Refining a minibinder against HspR

An asparagine in a loop stands out at this site on HspR, the transcriptional repressor of the DnaK operon in Actinomycetes. It offers a polar group beside a helical surface rich in leucine. The starting design is a 77-residue minibinder. All structures and binding effects described here come from computational prediction, and none from laboratory measurement.

Target sequence: MTSHHLPVRVARADLTATAVAAGIHPDTLRKFVELGLVTAHVDTSGRLWFARTVPARVHTIVRLHSDLAVNYAGIALVLDLLARIEQLEQHRTIRLEGDTPWT

Starting binder sequence: SSYRELLESPELKENPELLIDIAREARREGKSREETIEILAEAVKKMFDDPEDKKYAKSNARVIFELVDRILKLLEQ

The predicted pose of the binder on its target:
Amino acid sequence: MTSHHLPVRVARADLTATAVAAGIHPDTLRKFVELGLVTAHVDTSGRLWFARTVPARVHTIVRLHSDLAVNYAGIALVLDLLARIEQLEQHRTIRLEGDTPWT
Amino acid sequence: SSYRELLESPELKENPELLIDIAREARREGKSREETIEILAEAVKKMFDDPEDKKYAKSNARVIFELVDRILKLLEQ
């Protein structure tokens, strides 16, 4: 079975279009992919394709870079750790509401 | 095992959650807050490929320490 996500290709944009929409240079967007800050789909030709949500995510990344005085490589780590904190806090909230929360 | 073994782990680049384990082991071995920040800076430096990014390892580790400390407290409930 070799299916792609159904109609995902229609909802995606290439590197240049995504960088323009996000207000950053394409090289910066490539670095965000390398750092794991954004996810790109790689087609069989090696081209990068991005979901429509990526420009909004880039804006968040740039804001955090400005606010935390942490370089972009460090923001990738910060975002991973913040996601873990959120997971743990949601787990505790679910337990207090009666259902057994587990990660 | 020891935080040093975790620092040498080839999976460190691929698994940022190892930073949590490193800090937990450092605390278990009696390291102070500042000693743990230095240990995390070493780990972060190993995770960056770009030399320019390595320069920020200590400043990043201070922020990372606060997040890891909060995670450890949540895990201990």
């Amino acid at each position: 079975m070799t299916s792609h996500h159904l109609p995902v290709r229609v909802a995606r944009a290439d590197l240049t279009a995504t960088a323009v929409a996000a207000g950053i240079h394409p090289d910066t967007l490539r670095k965000f992919v390398e750092l794991g800050l954004v996810t790109a789909h790689v087609d069989t030709s090696g081209r990068l394709w991005f979901a429509r949500t990526v420009p909004a995510r880039v804006h968040t990344i740039v804001r955090l870079h400005s606010d935390l005085a942490v370089n972009y490589a460090g923001i990738a780590l910060v975002l991973d750790l913040l996601a873990r904190i959120e997971q743990l806090e949601q787990h505790r909230t679910i337990r207090l509401e009666g259902d057994t929360p587990w990660t | 095992s020891s935080y040093r073994e975790l620092l040498e782990s080839p999976e460190l680049k691929e698994n940022p959650e190892l930073l949590i384990d490193i800090a937990r082991e450092a605390r278990r071995e009696g390291k102070s807050r500042e000693e743990t920040i230095e240990i995390l800076a070493e780990a972060v430096k190993k995770m960056f490929d770009d030399p320019e990014d390595k320069k920020y390892a200590k400043s990043n580790a201070r922020v990372i320490f606060e997040l890891v400390d909060r995670i450890l407290k949540l895990l201990e409930q």

The binder's fourth helix supplies most of the starting interface. Its D53, Y56 and N60 surround that asparagine, target N71, while I64, L67, V68, I71, L74 and L75 follow a nonpolar strip through target L77, L81, I85 and L88. Each candidate adds mutations to the running best and is compared with it. The mutations are carried forward only if the prediction improves.

Candidate 1. The L67Y variant, in the middle of helix 4, is predicted to be an improved binder. Leucine lies against target V78, L81, L82 and I85, and tyrosine keeps all of these except I85. Elsewhere, binder L19 reaches target L77 and binder N60 reaches target G74. The larger side chain may seat the binder more favorably along the strip. Y67 joins the running best.

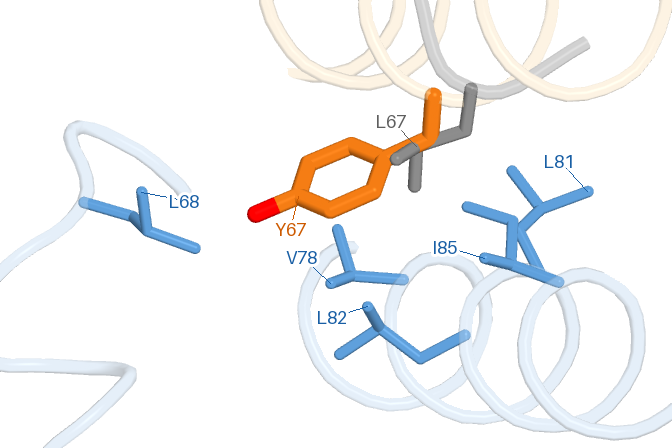
L67Y beside target L68, V78, L81, L82 and I85, with the old side chain in gray, the new one in orange and target residues in blue. The close-ups each come from a single predicted structure, whose polar contacts are dashed; the text follows the consensus of the predictions, so the two can differ.

Candidate 2. With Y67L and L74F together, binding drops, according to the model. The restored leucine regains target I85. Near the end of helix 4, F74 keeps target L88 and E89 but trades I85 for R92, to which its backbone forms a hydrogen bond. Binder D50 and D53 lose their salt bridges to target K31. Undoing the earlier gain could account for the decline, so the effect of F74 itself is unresolved.

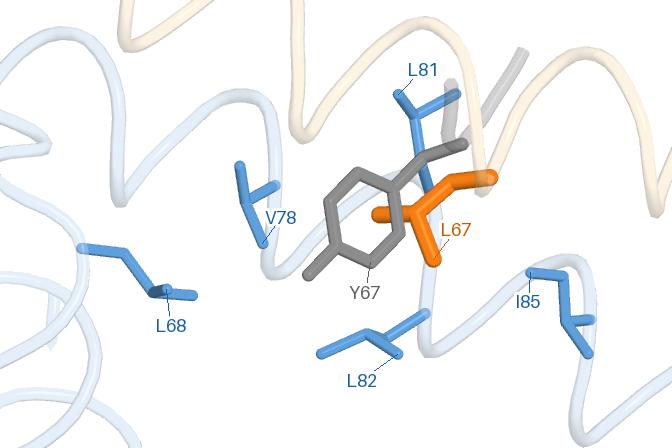
Y67L among target L68, V78, L81, L82 and I85.

Candidate 3. Predicted binding after Y56W and Q77M is far worse than that of the running best. Binder Y56 rests against target N71, and the binder's terminal Q77 hydrogen-bonds to target R92. The variant cannot be placed reliably on the target, leaving no new contacts to interpret. Tryptophan may crowd the loop, and methionine lacks glutamine's amide, but their effects cannot be separated.

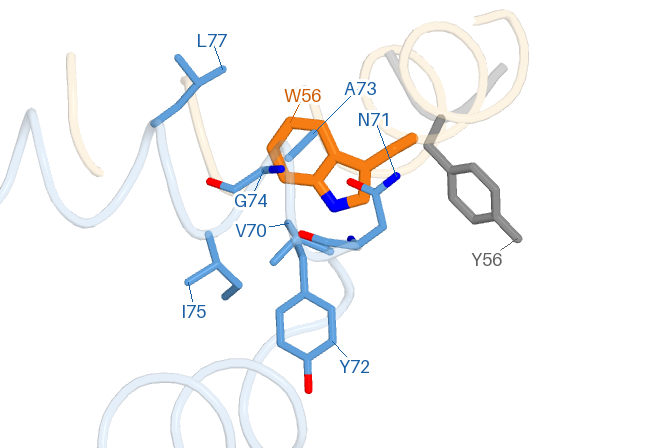
Y56W laid onto the earlier design's pose, near target V70, N71, Y72 and A73.

Candidate 4. For D53F, at the start of helix 4, the computed verdict is a severely impaired binder. Aspartate forms a salt bridge with target K31, hydrogen-bonds to target N71 and touches target A73. With phenylalanine, the model finds no convincing arrangement of the complex. A bulky ring without polar groups probably suits this partly polar corner poorly.

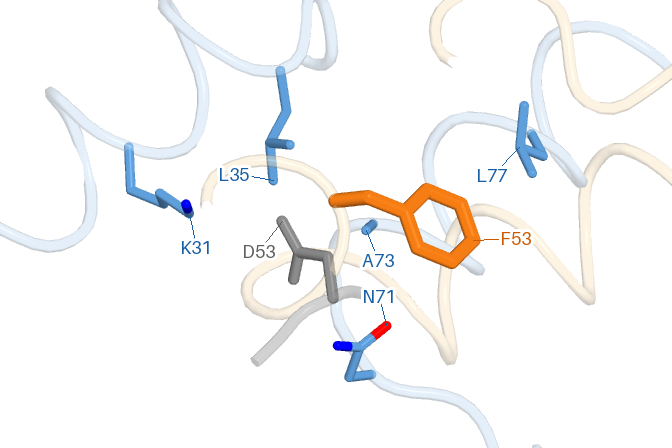
D53F laid onto the earlier design's pose, with target K31, L35, N71, A73 and L77.

Candidate 5. Trying Y67I lowers modelled binding. Isoleucine touches target V78, L81 and L82, as tyrosine does, and adds I85. However, binder L19 leaves target L77 and binder V68 leaves target L81. Both leucine and isoleucine reach more of the strip here yet trail tyrosine, which suggests that how a residue seats its neighbors can matter more than its own reach.

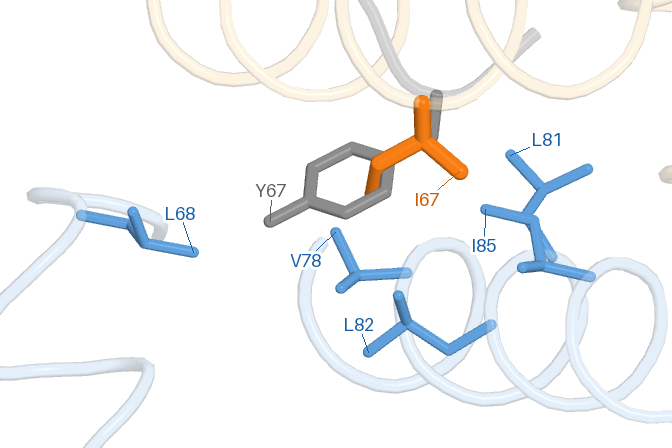
Y67I against target L68, V78, L81, L82 and I85.

Candidate 6. After L74K, binding is expected to be much weaker than that of the running best. Leucine covers target I85 and L88 and lies against E89, whereas the lysine variant yields no trustworthy pose. A positive charge might look attractive beside a glutamate, but the likely cost is a charged group on a surface that favors nonpolar cover.

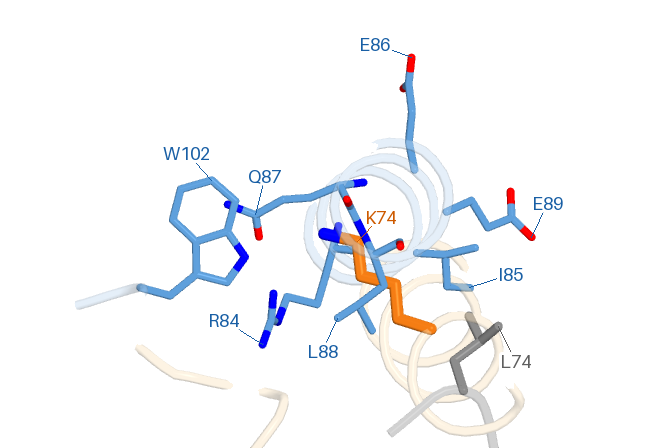
L74K laid onto the earlier design's pose, near target R84, I85, L88 and E89.

Candidate 7. The Y67F variant is predicted to be a greatly impaired binder. Where tyrosine sits on target V78, L81 and L82, phenylalanine has no consistent partner. The binder shifts, losing the contact between its L19 and target L77 along with the salt bridges to target K31. Only a hydroxyl has been removed, so an aromatic ring alone seems insufficient. No hydrogen bond from that hydroxyl to the target is seen, and the contacts leave its role unexplained.

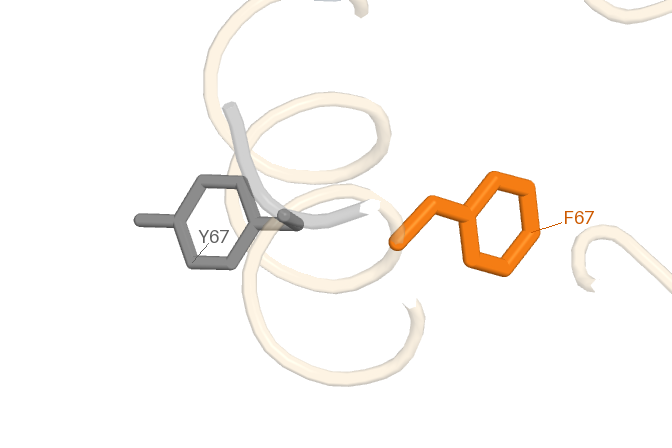
Y67F with the old binder laid onto the new pose and no target residue close enough to draw.

Candidate 8. With K45E, in helix 3, binding rises, according to the model. Neither lysine nor glutamate makes lasting contact with the target. Binder L19 loses target L77, and binder D50 and D53 lose their salt bridges to target K31, so those interactions appear dispensable. The contacts do not explain the gain, though reversing a charge could alter long-range electrostatics or the binder's own fold. The running best now carries E45 and Y67.

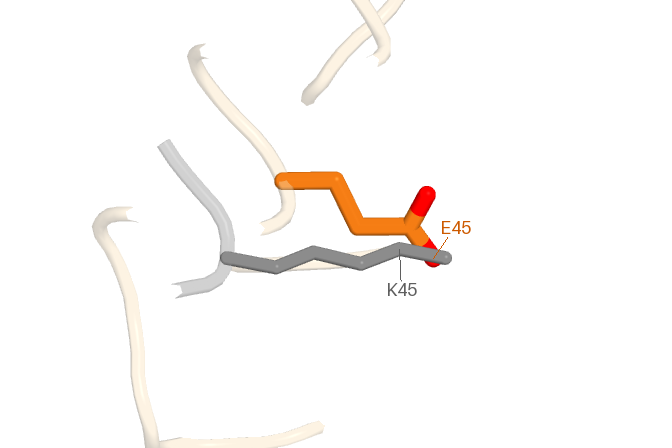
K45E, with no target residue close enough to draw.

Candidate 9. Computed binding after I71W is worse than that of the running best. This helix 4 isoleucine nestles among target L81, R84 and I85. Tryptophan lies farther along, on target I85, L88 and E89, and hydrogen-bonds to E89. The pose moves, and binder Y67 loses target L81. The indole is probably too large for the original niche, and its new bond does not make up for the displacement.

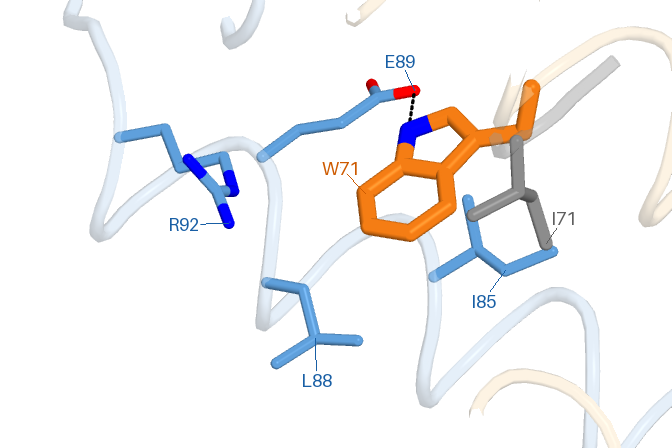
I71W with the old binder laid onto the new pose, beside target I85, L88, E89 and R92.

Candidate 10. For Y56H with I64Y, both in helix 4, the modelled verdict is a severely impaired binder. Beforehand, Y56 leans on target N71 and I64 on target L77. Afterward, no dependable pose emerges. Histidine may cover the loop less well, or tyrosine may overfill the space beside the target's helix. Neither mutation is tested alone.

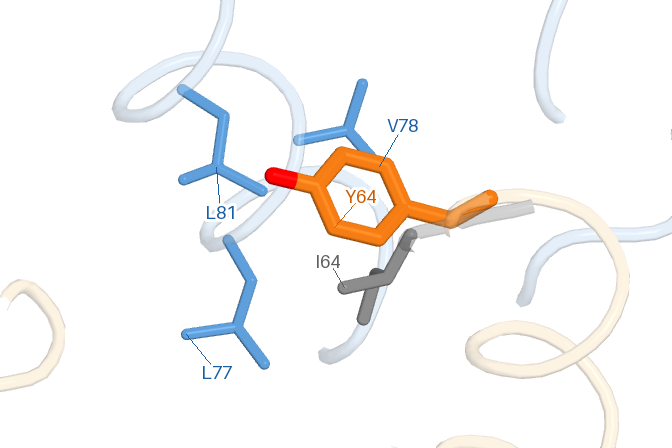
I64Y laid onto the earlier design's pose, with target L77, V78 and L81.

Candidate 11. With Q77I at the binder's C-terminus, predicted binding holds steady. Glutamine's hydrogen bond to target R92 gives way to packing against the same residue, and binder I64 picks up target L81. Arginine offers both a polar tip and a hydrocarbon stem, which may explain why either partner serves. The running best keeps Q77.

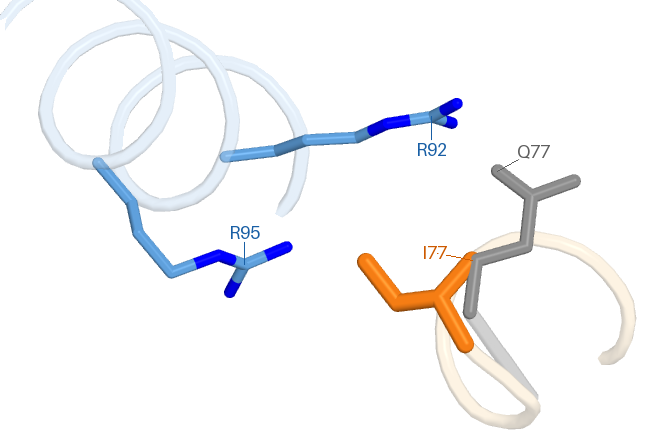
Q77I near target R92 and R95.

Candidate 12. Binding after N60Y, in helix 4, is predicted to be far worse than that of the running best. Asparagine hydrogen-bonds to both the backbone and the side chain of target N71. Tyrosine keeps a side-chain bond and touches target V70, but loses the backbone bond. Binder D53 and V44 also part from target A73 and L77, respectively, and binder E17 loses its salt bridge to target R84. These scattered losses suggest that the ring props the surfaces apart.

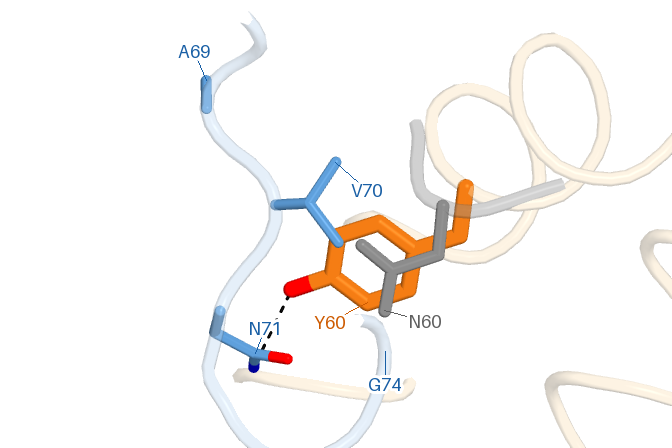
N60Y beside target A69, V70, N71 and G74.

Candidate 13. The R70Q variant is computed to be an equivalent binder. From helix 4, arginine lies against target I85 and forms a salt bridge with target E89. Glutamine preserves only the packing. The bridge seems to add little, as is common for ion pairs exposed to water. R70 stays in the running best.

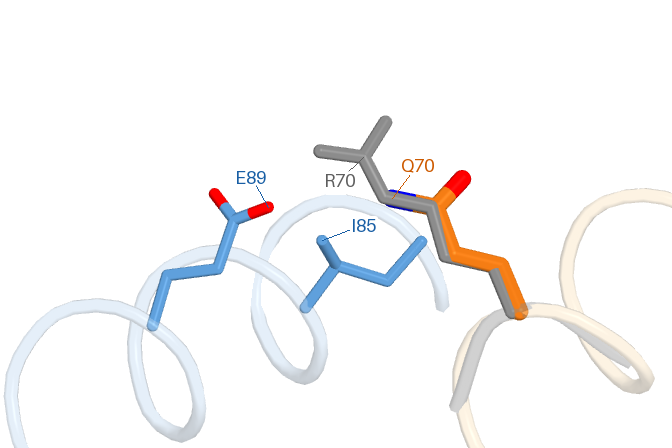
R70Q with target I85 and E89.

Candidate 14. Trying D53S with I71T sends modelled binding sharply down. Serine only grazes target N71 and A73, where aspartate supplies a hydrogen bond and packing. Threonine likewise only skims target L81, R84 and I85, the partners of isoleucine. Binder P16 and V44 lose target L77, and binder V68 loses target L81. Shrinking both side chains probably loosens the interface, though the share of each is unknown.

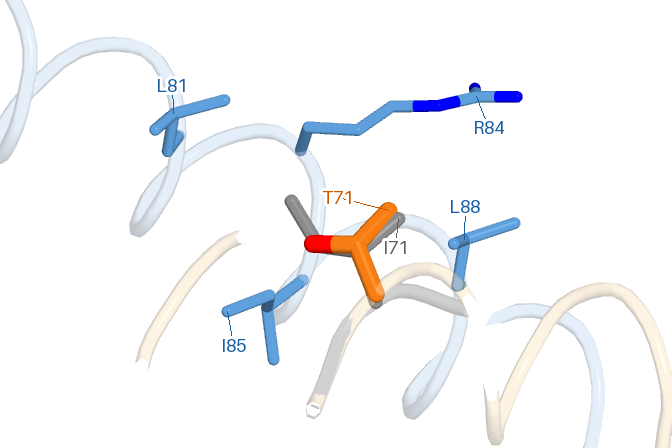
I71T among target L81, R84, I85 and L88.

Candidate 15. After L74W, expected binding is far below that of the running best. Tryptophan retains leucine's current partners, target L88, E89 and R92, and its backbone adds a hydrogen bond to R92. Binder R70 loses its salt bridge to target E89, but R70Q gives that up at no predicted cost. The contacts therefore do not explain so large a drop, and excess bulk is only a possibility.

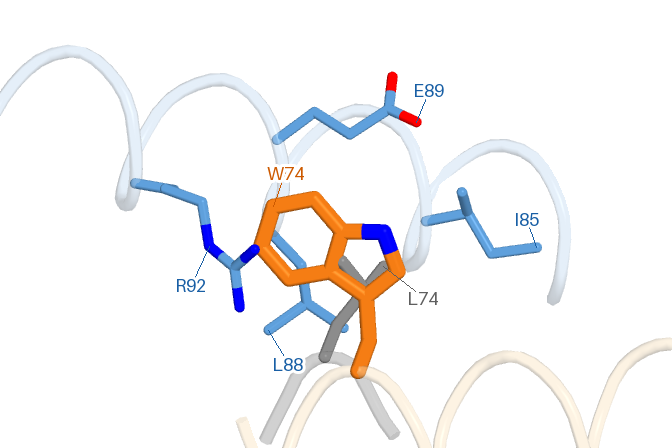
L74W against target I85, L88, E89 and R92.

Candidate 16. For L75V, at the end of helix 4, the predicted verdict is an equivalent binder. Both side chains touch target L88. Binder I64 gains target L81, while binder E17 loses its salt bridge to target R84. A shorter nonpolar residue appears adequate at this edge of the interface, and L75 is retained.

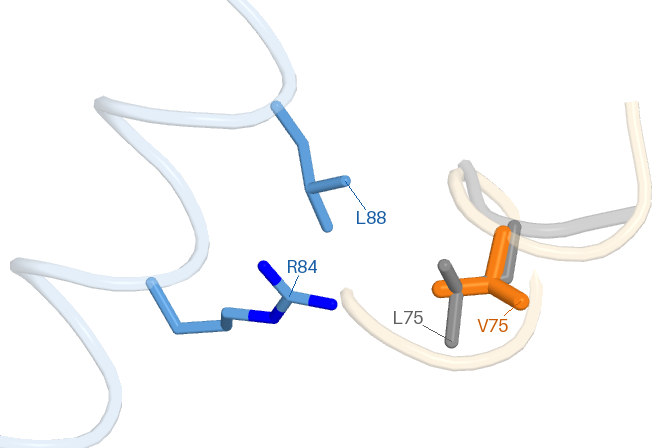
L75V near target R84 and L88.

Candidate 17. With F48Y and D53E together, binding rises, according to the model. In the loop before helix 4, F48 touches target A73 and L77. Y48 instead lies against target A73 and G74 and hydrogen-bonds to the backbone of G74. E53 keeps the negative charge and the contact with target A73, and bonds to target N71 through its own backbone. Binder N60 exchanges its hydrogen bonds to target N71 for packing against target V70. Glycine leaves its backbone accessible, which plausibly suits a tyrosine hydroxyl, but the gain can be credited only to the pair. Both mutations are kept.

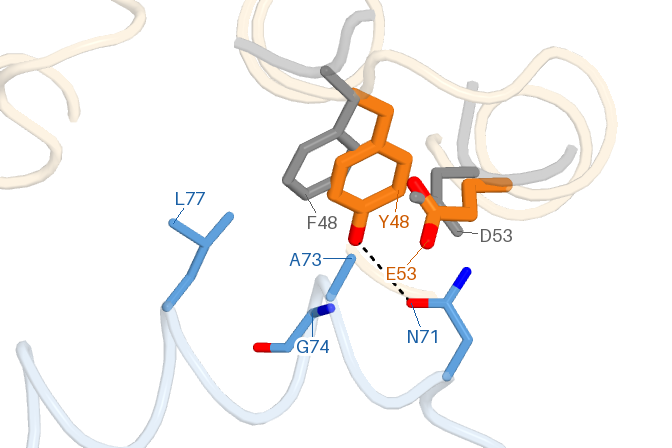
F48Y and D53E with target N71, A73, G74 and L77.

The best design overall is candidate 17, which carries K45E, F48Y, D53E and L67Y. It is predicted to bind far better than the starting design, and its interface is modelled with confidence.

Final binder sequence: SSYRELLESPELKENPELLIDIAREARREGKSREETIEILAEAVEKMYDDPEEKKYAKSNARVIFEYVDRILKLLEQ

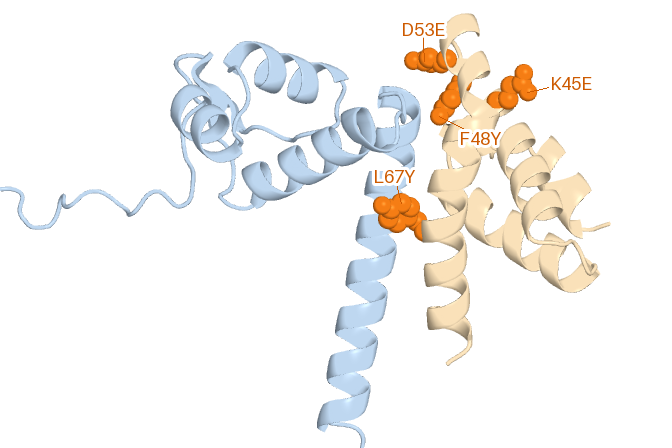
The final complex, with the target in pale blue, the binder in pale orange and the side chains that differ from the start as orange spheres.

The predictions favor a binder that covers the target's strip from L77 to L88 with closely fitted nonpolar side chains. Binder I64, V68, I71, L74 and L75 provide that cover, supported by P16, I20, V44 and M47. At binder position 67, tyrosine is preferred over leucine, isoleucine and especially phenylalanine. Medium aliphatic residues suit binder positions 71 and 74, so avoid tryptophan at either and lysine at 74.

Around target N71, the predictions favor polar groups on the binder: an acidic residue at 53, a compact asparagine at 60, and Y48 in combination with E53. Avoid phenylalanine at 53 and tyrosine at 60. Binder Y56 is worth keeping, although it is only ever changed alongside another residue. Away from the contact surface, glutamate is preferred to lysine at binder position 45. Binder positions 70, 75 and 77 offer some freedom, accepting glutamine, valine and isoleucine, respectively, with little change in predicted binding.